# A helical minibinder for an alphaproteobacterial metal-binding protein

A methionine in a loop rich in glycine and proline is the most distinctive residue of this site, which also takes in neighbouring loops and a pair of short helical segments. The target is a metal-binding protein from Alphaproteobacteria, possibly a single domain of it, and the binder is a 75-residue helical miniprotein. All structures and binding outcomes here are computational predictions, with nothing measured at the bench.

Target sequence: MLAIGFAALSPLASLPARAAAIRGTAYKAPGCNCCDLWADHMREAGFDIRMFEDTDLAVRKIRHGITSDLASCHTALIDGYVVEGHVPAKFVRRLLSERPEGVAGISVPGMPVGTPGMPGPKAGPVDVLAFGNGRPKVYATF

Starting binder: DRAVLREAYSIQMQNYAQQMLQSRKASPRLRREVRRLYREYQRINADPELDPERLARLERVRRRMRRLYERLQRR

Structure prediction before any mutation:
């Protein structure tokens, strides 16, 4: 009768573990190049952003609570939050870390020069607005 | 409903105007036309009760803005 003592077999090479990226889905009008540049900024920060064209983007924005004072050229859905426009990745991370009560999302309204995906120098401070319950509030300024 | 559609169209007009006014491809003539159309749209759309003639004018302005946007994208 064969007595079987097995030492643990560990044939596994030390392959680097791939960090899980935070997934997001973003929507833009056809031909919006600044939207793609914003997505690249997010990918460099460790997000997995999939960009889709949507010819009914304004209707989508309203469904997500984006009014005209919040609106930008693209709308992203990231880990249960709405991210509207050229928001720096660090504020998206802060949002996901804090998960503030009553917040459905954050927005950089319009397309301010010098924000992620909008090359050129900033003309001044840019507010990131939090929205969801009541009037939008300044979440951050950069 | 009608209020929802007016808000959606207002967002569409805002996005077209912003993209064209910030485009390097937009001539000064195009920029002036875009600003004129957007101001006209905002003025008419500020009235909470619009008669059919003003609603038709909003639609014509919106279609004109969209055509300018599409033409700029083809350049």
């Amino acid at each position: 009768m064969l007595a079987i003592g097995f030492a643990a077999l560990s044939p596994l090479a030390s392959l680097p573990a791939r960090a899980a990226a935070i997934r997001g889905t973003a929507y833009k009008a056809p031909g919006c190049n600044c939207c793609d540049l914003w997505a690249d900024h997010m990918r460099e920060a460790g997000f997995d952003i999939r960009m889709f064209e949507d010819t009914d983007l304004a209707v989508r924005k309203i469904r997500h609570g984006i009014t005209s004072d919040l609106a930008s050229c693209h709308t992203a859905l990231i880990d249960g939050y709405v991210v509207e426009g050229h928001v720096p990745a660090k504020f998206v991370r802060r949002l996901l870390s804090e998960r503030p009560e009553g917040v459905a999302g954050i927005s950089v309204p319009g397309m301010p020069v010098g924000t992620p995906g909008m090359p050129g120098p900033k003309a001044g401070p840019v507010d990131v607005l939090a929205f969801g319950n009541g009037r939008p509030k300044v979440y951050a300024t950069f | 409903d009608r209020a929802v559609l007016r808000e959606a169209y207002s967002i569409q007009m805002q996005n077209y105007a912003q993209q064209m006014l910030q485009s390097r491809k937009a001539s000064p003539r195009l920029r002036r036309e875009v600003r004129r159309l957007y101001r006209e749209y905002q003025r008419i759309n500020a009235d909470p009760e619009l008669d059919p003639e003003r609603l038709a004018r909003l639609e014509r302005v919106r279609r004109r803005m969209r055509r300018l946007y599409e033409r700029l994208q083809r350049r």

The starting binder lays helix 1 across the site. Binder E7, A8 and I11 meet the target's helical patch around A58 and I62, while binder Q19 and Q22 reach the loop methionine, target M111. From helix 3, binder Y69 hydrogen-bonds to the backbone of target P30. Each trial edits the current lead and is compared with it, beginning with the starting binder.

## Trial 1: N15I

Binder N15, on helix 1, hydrogen-bonds to the backbone of target S72. Replacing it with isoleucine is predicted to improve binding, and the variant becomes the current lead.

I15 gives up that bond and packs against target L57 and K61. Nearby, binder E7 picks up target T67, and Q12 replaces A8 against target A58. A leucine and the aliphatic stem of a lysine make a nonpolar surface, and covering it is probably worth more than the lost bond.

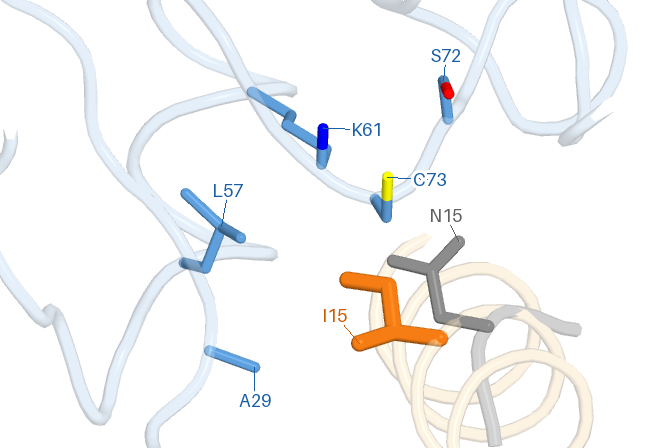
N15I with target L57, K61 and S72, showing the old side chain in gray, the new one in orange and target residues in blue. Each close-up shows one of several predicted models, with close polar atoms joined by dashes; the description keeps to bonds found in a majority of the models.

## Trial 2: E7A/Q18D

Binder E7 rests on target I62 and T67 and hydrogen-bonds to both the backbone and side chain of S68. Binder Q18 lies against target M111. The double edit ranks about level with the current lead and is not kept.

The binder adopts a different pose, with A7 against S68 and D18 making no lasting contact. The hydrogen bonds of E7 appear dispensable, although the shift in pose makes this an imperfect test.

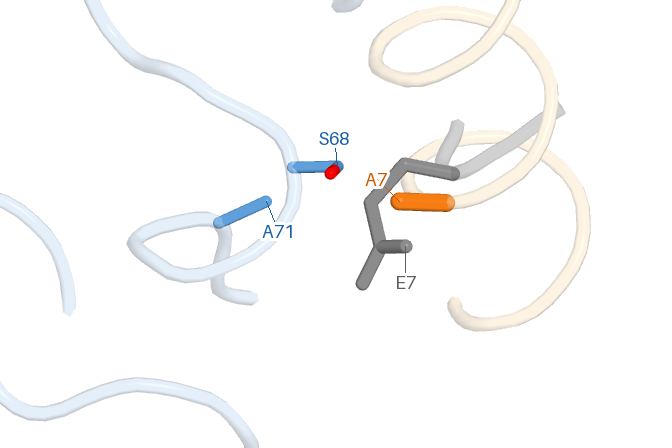
E7A near target S68 and A71, with the old binder laid onto the new pose.

## Trial 3: I11F

Binder I11 sits in a hollow lined by target A58, K61, I62, T67, S68 and A71. Phenylalanine here is expected to reduce affinity sharply, so the isoleucine stays.

No reliable pose emerges for the variant. Both residues are hydrophobic, which suggests a problem of shape: a broad, rigid ring may not fit where a compact branched side chain does.

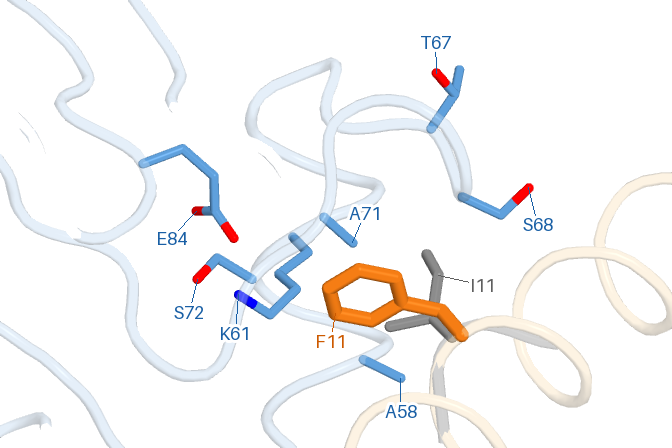
I11F among target A58, K61, T67, S68 and A71, with the variant laid onto the earlier design's pose.

## Trial 4: Q18D

Binder Q18, which touches target M111, now changes to aspartate alone. Predicted binding is essentially unchanged, and the current lead stands.

D18 also packs against M111. Since a shorter, charged residue does as well, this contact probably depends little on the glutamine amide.

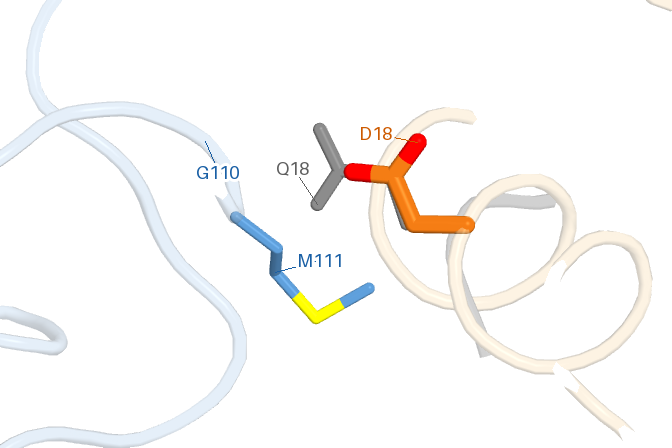
Q18D beside target G110 and M111.

## Trial 5: E7K/Q12G/I15D

Binder E7 contacts target I62, T67 and S68, Q12 lies on target A58, and I15 covers target L57 and K61. Together, the three edits rank far worse and are dropped.

The model cannot place this binder with confidence. Lysine reverses the charge at position 7, glycine tends to destabilize a helix, and aspartate puts a charge where a nonpolar side chain packed. Any of these could contribute, and the trial does not separate them.

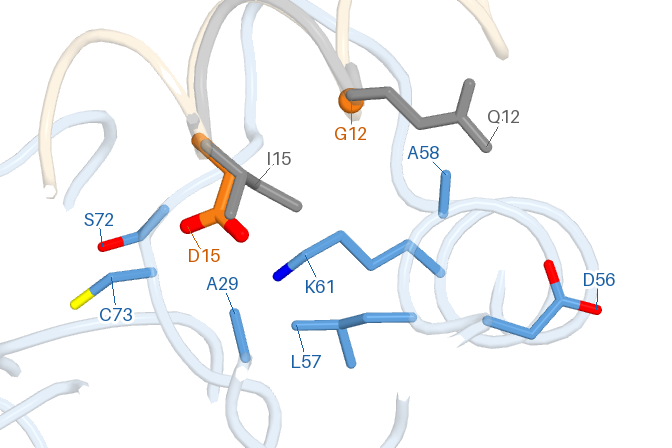
I15D and Q12G near target L57, A58 and K61, with the variant laid onto the earlier design's pose.

## Trial 6: E7N/I11Y

Binder E7 hydrogen-bonds to target S68, and I11 fills the adjoining hollow between target A58 and A71. The variant underperforms in silico by a wide margin and is set aside.

Its pose is too uncertain to read contacts from. Tyrosine is the likelier cause, given the result with phenylalanine at position 11, but an effect of N7 cannot be excluded.

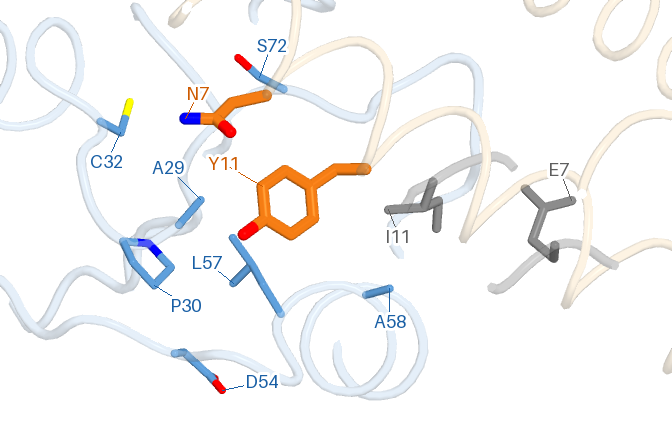
I11Y and E7N, with target A29, P30, C32, L57, A58 and S72 among the residues drawn.

## Trial 7: I11Q

This edit puts glutamine in place of binder I11, whose neighbours include target A58, I62 and A71. It is predicted to impair binding severely and is not carried forward.

Again there is no dependable pose. Glutamine is slimmer than an aromatic residue, so bulk alone is unlikely to explain the results here. The hollow seems to need nonpolar character as well as a close fit, since burying an amide without partners is costly.

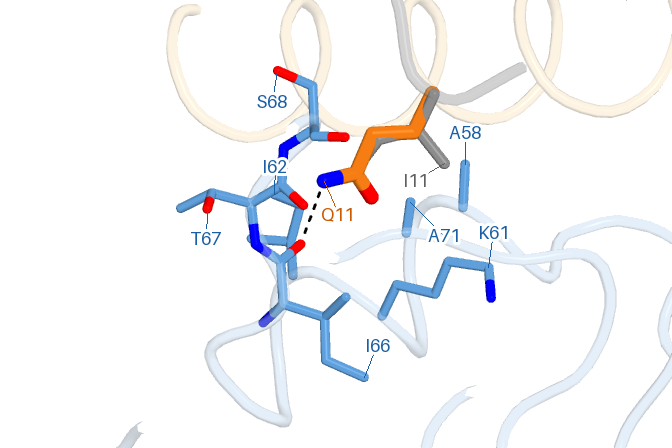
I11Q surrounded by target A58, K61, I62, T67, S68 and A71.

## Trial 8: A8P/S10E/Q19F

Binder A8 only grazes target A58 and I62, S10 brushes target S68, and Q19 packs against target C32. This combination is expected to hurt badly, leaving the current lead in place.

The prediction settles on no convincing arrangement. Proline inside helix 1 is a natural suspect because it interrupts backbone hydrogen bonding, though the added charge and the aromatic ring are not tested separately.

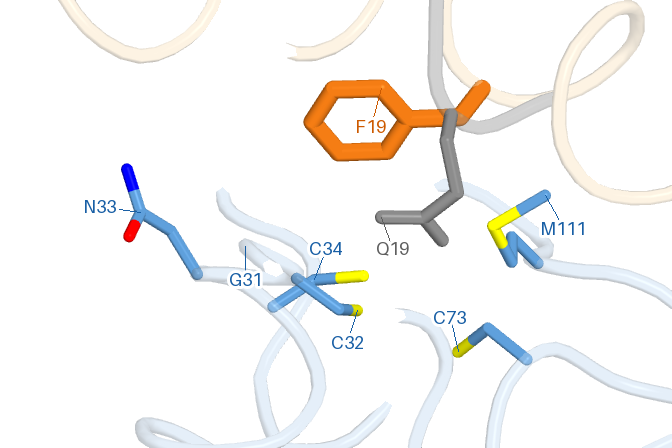
Q19F near target G31, C32, C73 and M111.

## Trial 9: E7D

Aspartate shortens binder E7, which reaches target I62, T67 and S68, while preserving its charge. The edit makes no appreciable difference to the ranking, and E7 is retained.

D7 keeps T67 and a hydrogen bond to the S68 side chain, but loses I62 and the bond to the S68 backbone. Binder Q19 gains a hydrogen bond to the backbone of target C32. As with alanine, position 7 seems able to give up contacts at little cost.

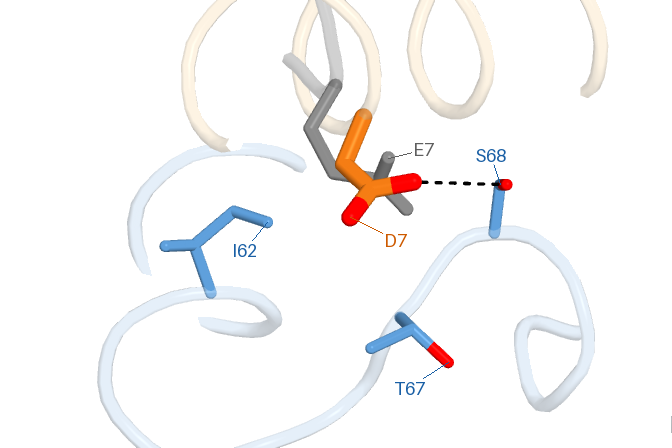
E7D beside target I62, T67 and S68.

## Trial 10: I11L/Y69F/Q73R

Binder I11 occupies the hollow by target I62, Y69 hydrogen-bonds to the backbone of target P30, and Q73 skims target P30 and G31. The variant ranks much worse, and none of its edits is kept.

No trustworthy pose is found. Leucine branches differently from isoleucine and may fit poorly, while phenylalanine lacks the hydroxyl that bonds to P30. With R73 also present, the loss cannot be assigned to any one edit.

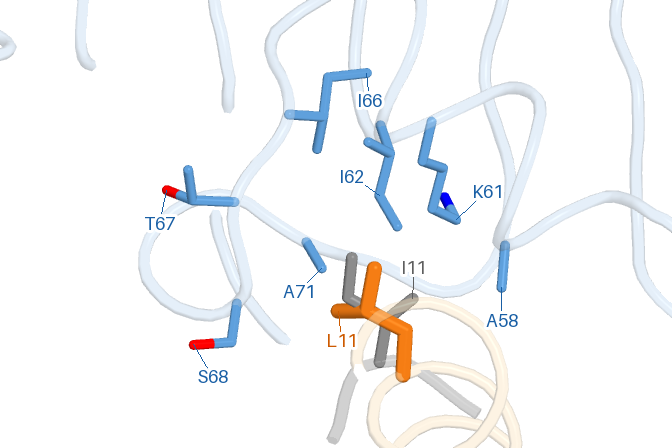
I11L among target A58, K61, I62, T67, S68 and A71.

## Trial 11: Q12K

Binder Q12 rests against target A58. A lysine in its place is expected to reduce affinity, so the glutamine remains.

The pose becomes uncertain, and the contacts offer no explanation. Target D56 is nearby, but an acidic neighbour is evidently no guarantee that a positive charge will help.

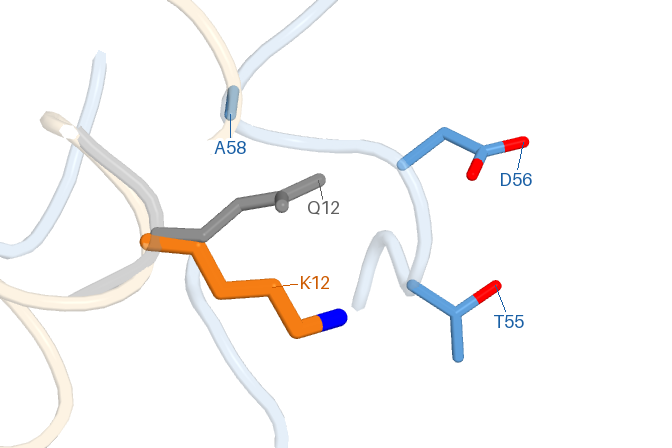
Q12K near target T55, D56 and A58.

## Trial 12: A8Y

Binder A8 makes only glancing contact with target A58 and I62. With tyrosine here, the design strongly outperforms the current lead in silico and takes its place.

Y8 packs across target A58, V59 and I62. Binder I15 gains target A58 and Q19 gains target A29, while I11 loses A71 and Q12 loses A58. The likely benefit is that a larger side chain covers a nonpolar helix face that alanine hardly reaches.

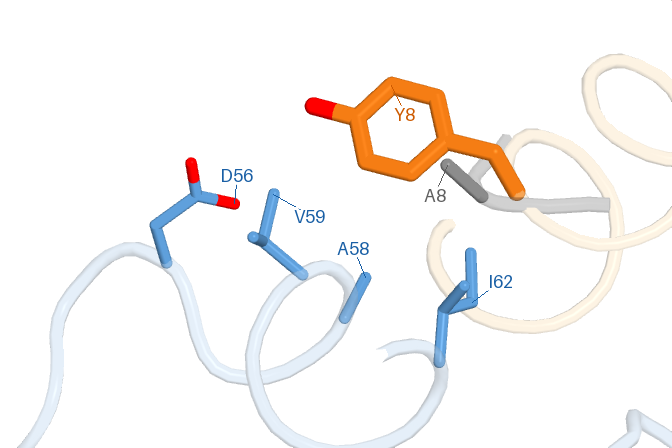
A8Y against target A58, V59 and I62.

## Trial 13: Q14K

Binder Q14 hydrogen-bonds to the backbone of target S68. Changing it to lysine is expected neither to help nor to hurt, and the current lead is unchanged.

K14 bonds to the backbone of both S68 and A71 and packs on A71. Binder Y8 gains a hydrogen bond to target D56, while I15 loses A58. Lysine suits backbone carbonyls, but exposed hydrogen bonds compete with water, which may be why they bring no net gain.

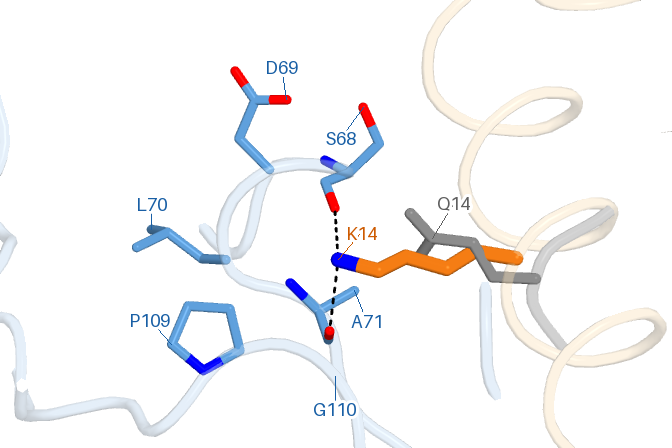
Q14K beside target S68, D69 and A71.

## Trial 14: Y8V/Q14K/Q19M

Binder Y8 covers target A58, V59 and I62, Q14 bonds to the target S68 backbone, and Q19 touches target A29. The set is expected to enhance affinity, and all three edits enter the current lead.

V8 retains only I62. K14 bonds to the backbone of target S68, D69 and A71 and packs on A71, while M19 nestles against target A29, C32 and M111. Elsewhere, binder E7, I11 and Q12 regain target I62, A71 and A58 respectively, and I15 loses L57 and A58.

Flexible, nonpolar methionine plausibly suits this sulfur-rich spot. Q14K alone was neutral, which points toward the other edits, but neither is isolated. Position 8 evidently need not be aromatic in this combination.

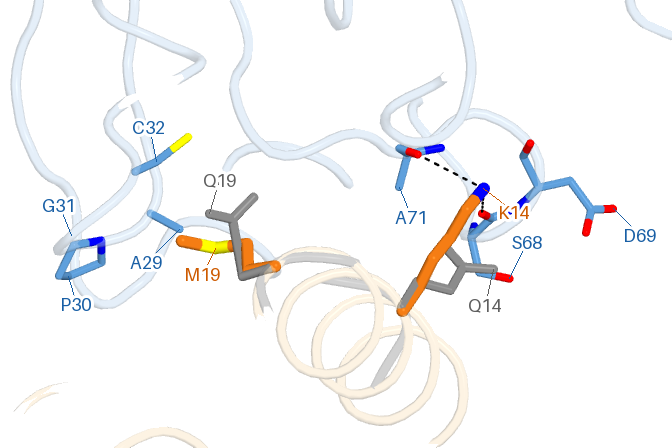
Q19M and Q14K near target A29, C32, S68, D69 and A71, with the old binder laid onto the new pose.

## Trial 15: Q18D/Q22H

In the current lead, binder Q18 packs on target G110 and M111, and Q22 on target M111 and M118. The pair of edits ranks better and is carried forward.

D18 keeps only M111. H22 maintains the packing on both methionines and adds a hydrogen bond to the M111 backbone, a bond that Q22 made in the starting binder. A histidine ring may be well suited to lying against methionine while presenting a polar nitrogen. The earlier neutral result for Q18D hints that H22 matters more, but it came from a different background.

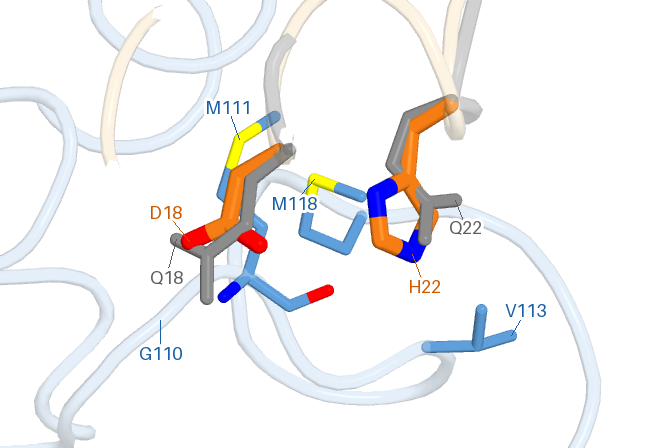
Q22H and Q18D beside target G110, M111, V113 and M118.

## Trial 16: R74L

Binder R74, near the end of helix 3, has no persistent contact with the target. Leucine leaves the ranking much as it was and is not adopted.

L74 also stays clear of the target, which probably explains the lack of effect.

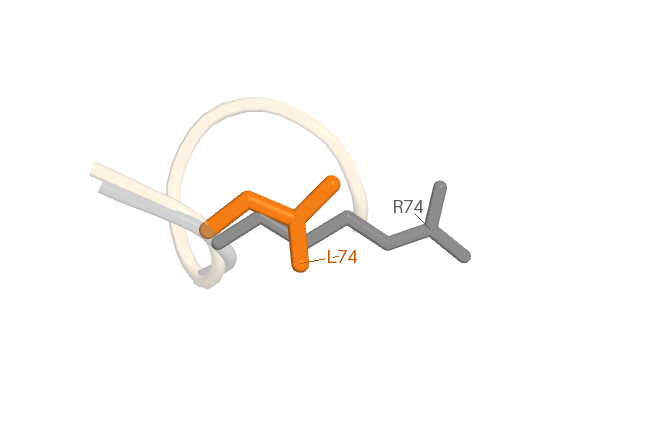
R74L, with no target residue close enough to be drawn.

## The resulting design

The best design overall comes from trial 15 and differs from the start by A8V/Q14K/N15I/Q18D/Q19M/Q22H. It ranks far better than the starting binder, and its interface is predicted with confidence.

Final binder: DRAVLREVYSIQMKIYADMMLHSRKASPRLRREVRRLYREYQRINADPELDPERLARLERVRRRMRRLYERLQRR

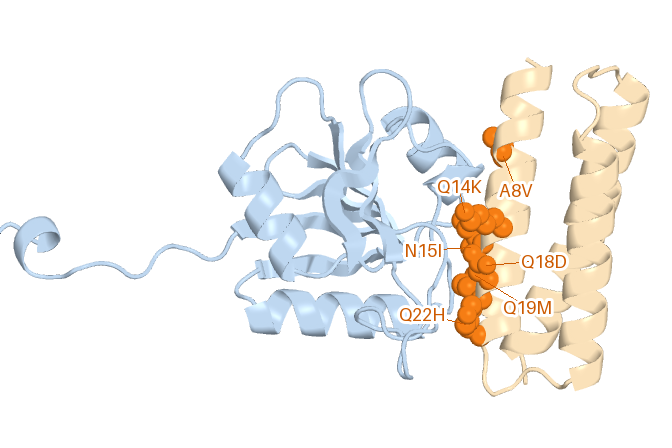
The final complex, with the target in pale blue, the binder in pale orange and side chains that differ from the start as orange spheres.

## What this target wants from a binder

The predictions favor a single helix that carries most of the interface, anchored by binder I11 in the hollow around target A58, I62 and A71. Flanking positions do best with hydrophobic side chains: tyrosine or, in combination, valine at 8 against target I62, and isoleucine at 15 against target K61.

Farther along, the favored combinations put methionine at binder position 19, among target A29, C32, C73 and M111, and histidine at 22, against target M111 and M118. Position 14 accepts glutamine or lysine as a donor to the target backbone around S68, and positions 7 and 18 tolerate some variation. Binder Y69 keeps its bond to target P30, though its importance is not tested alone.

The predictions argue against aromatic or polar replacements for binder I11 and against lysine at 12. Proline or glycine in helix 1, aspartate at 15 and leucine at 11 also warrant caution, although each ranks poorly only alongside other edits.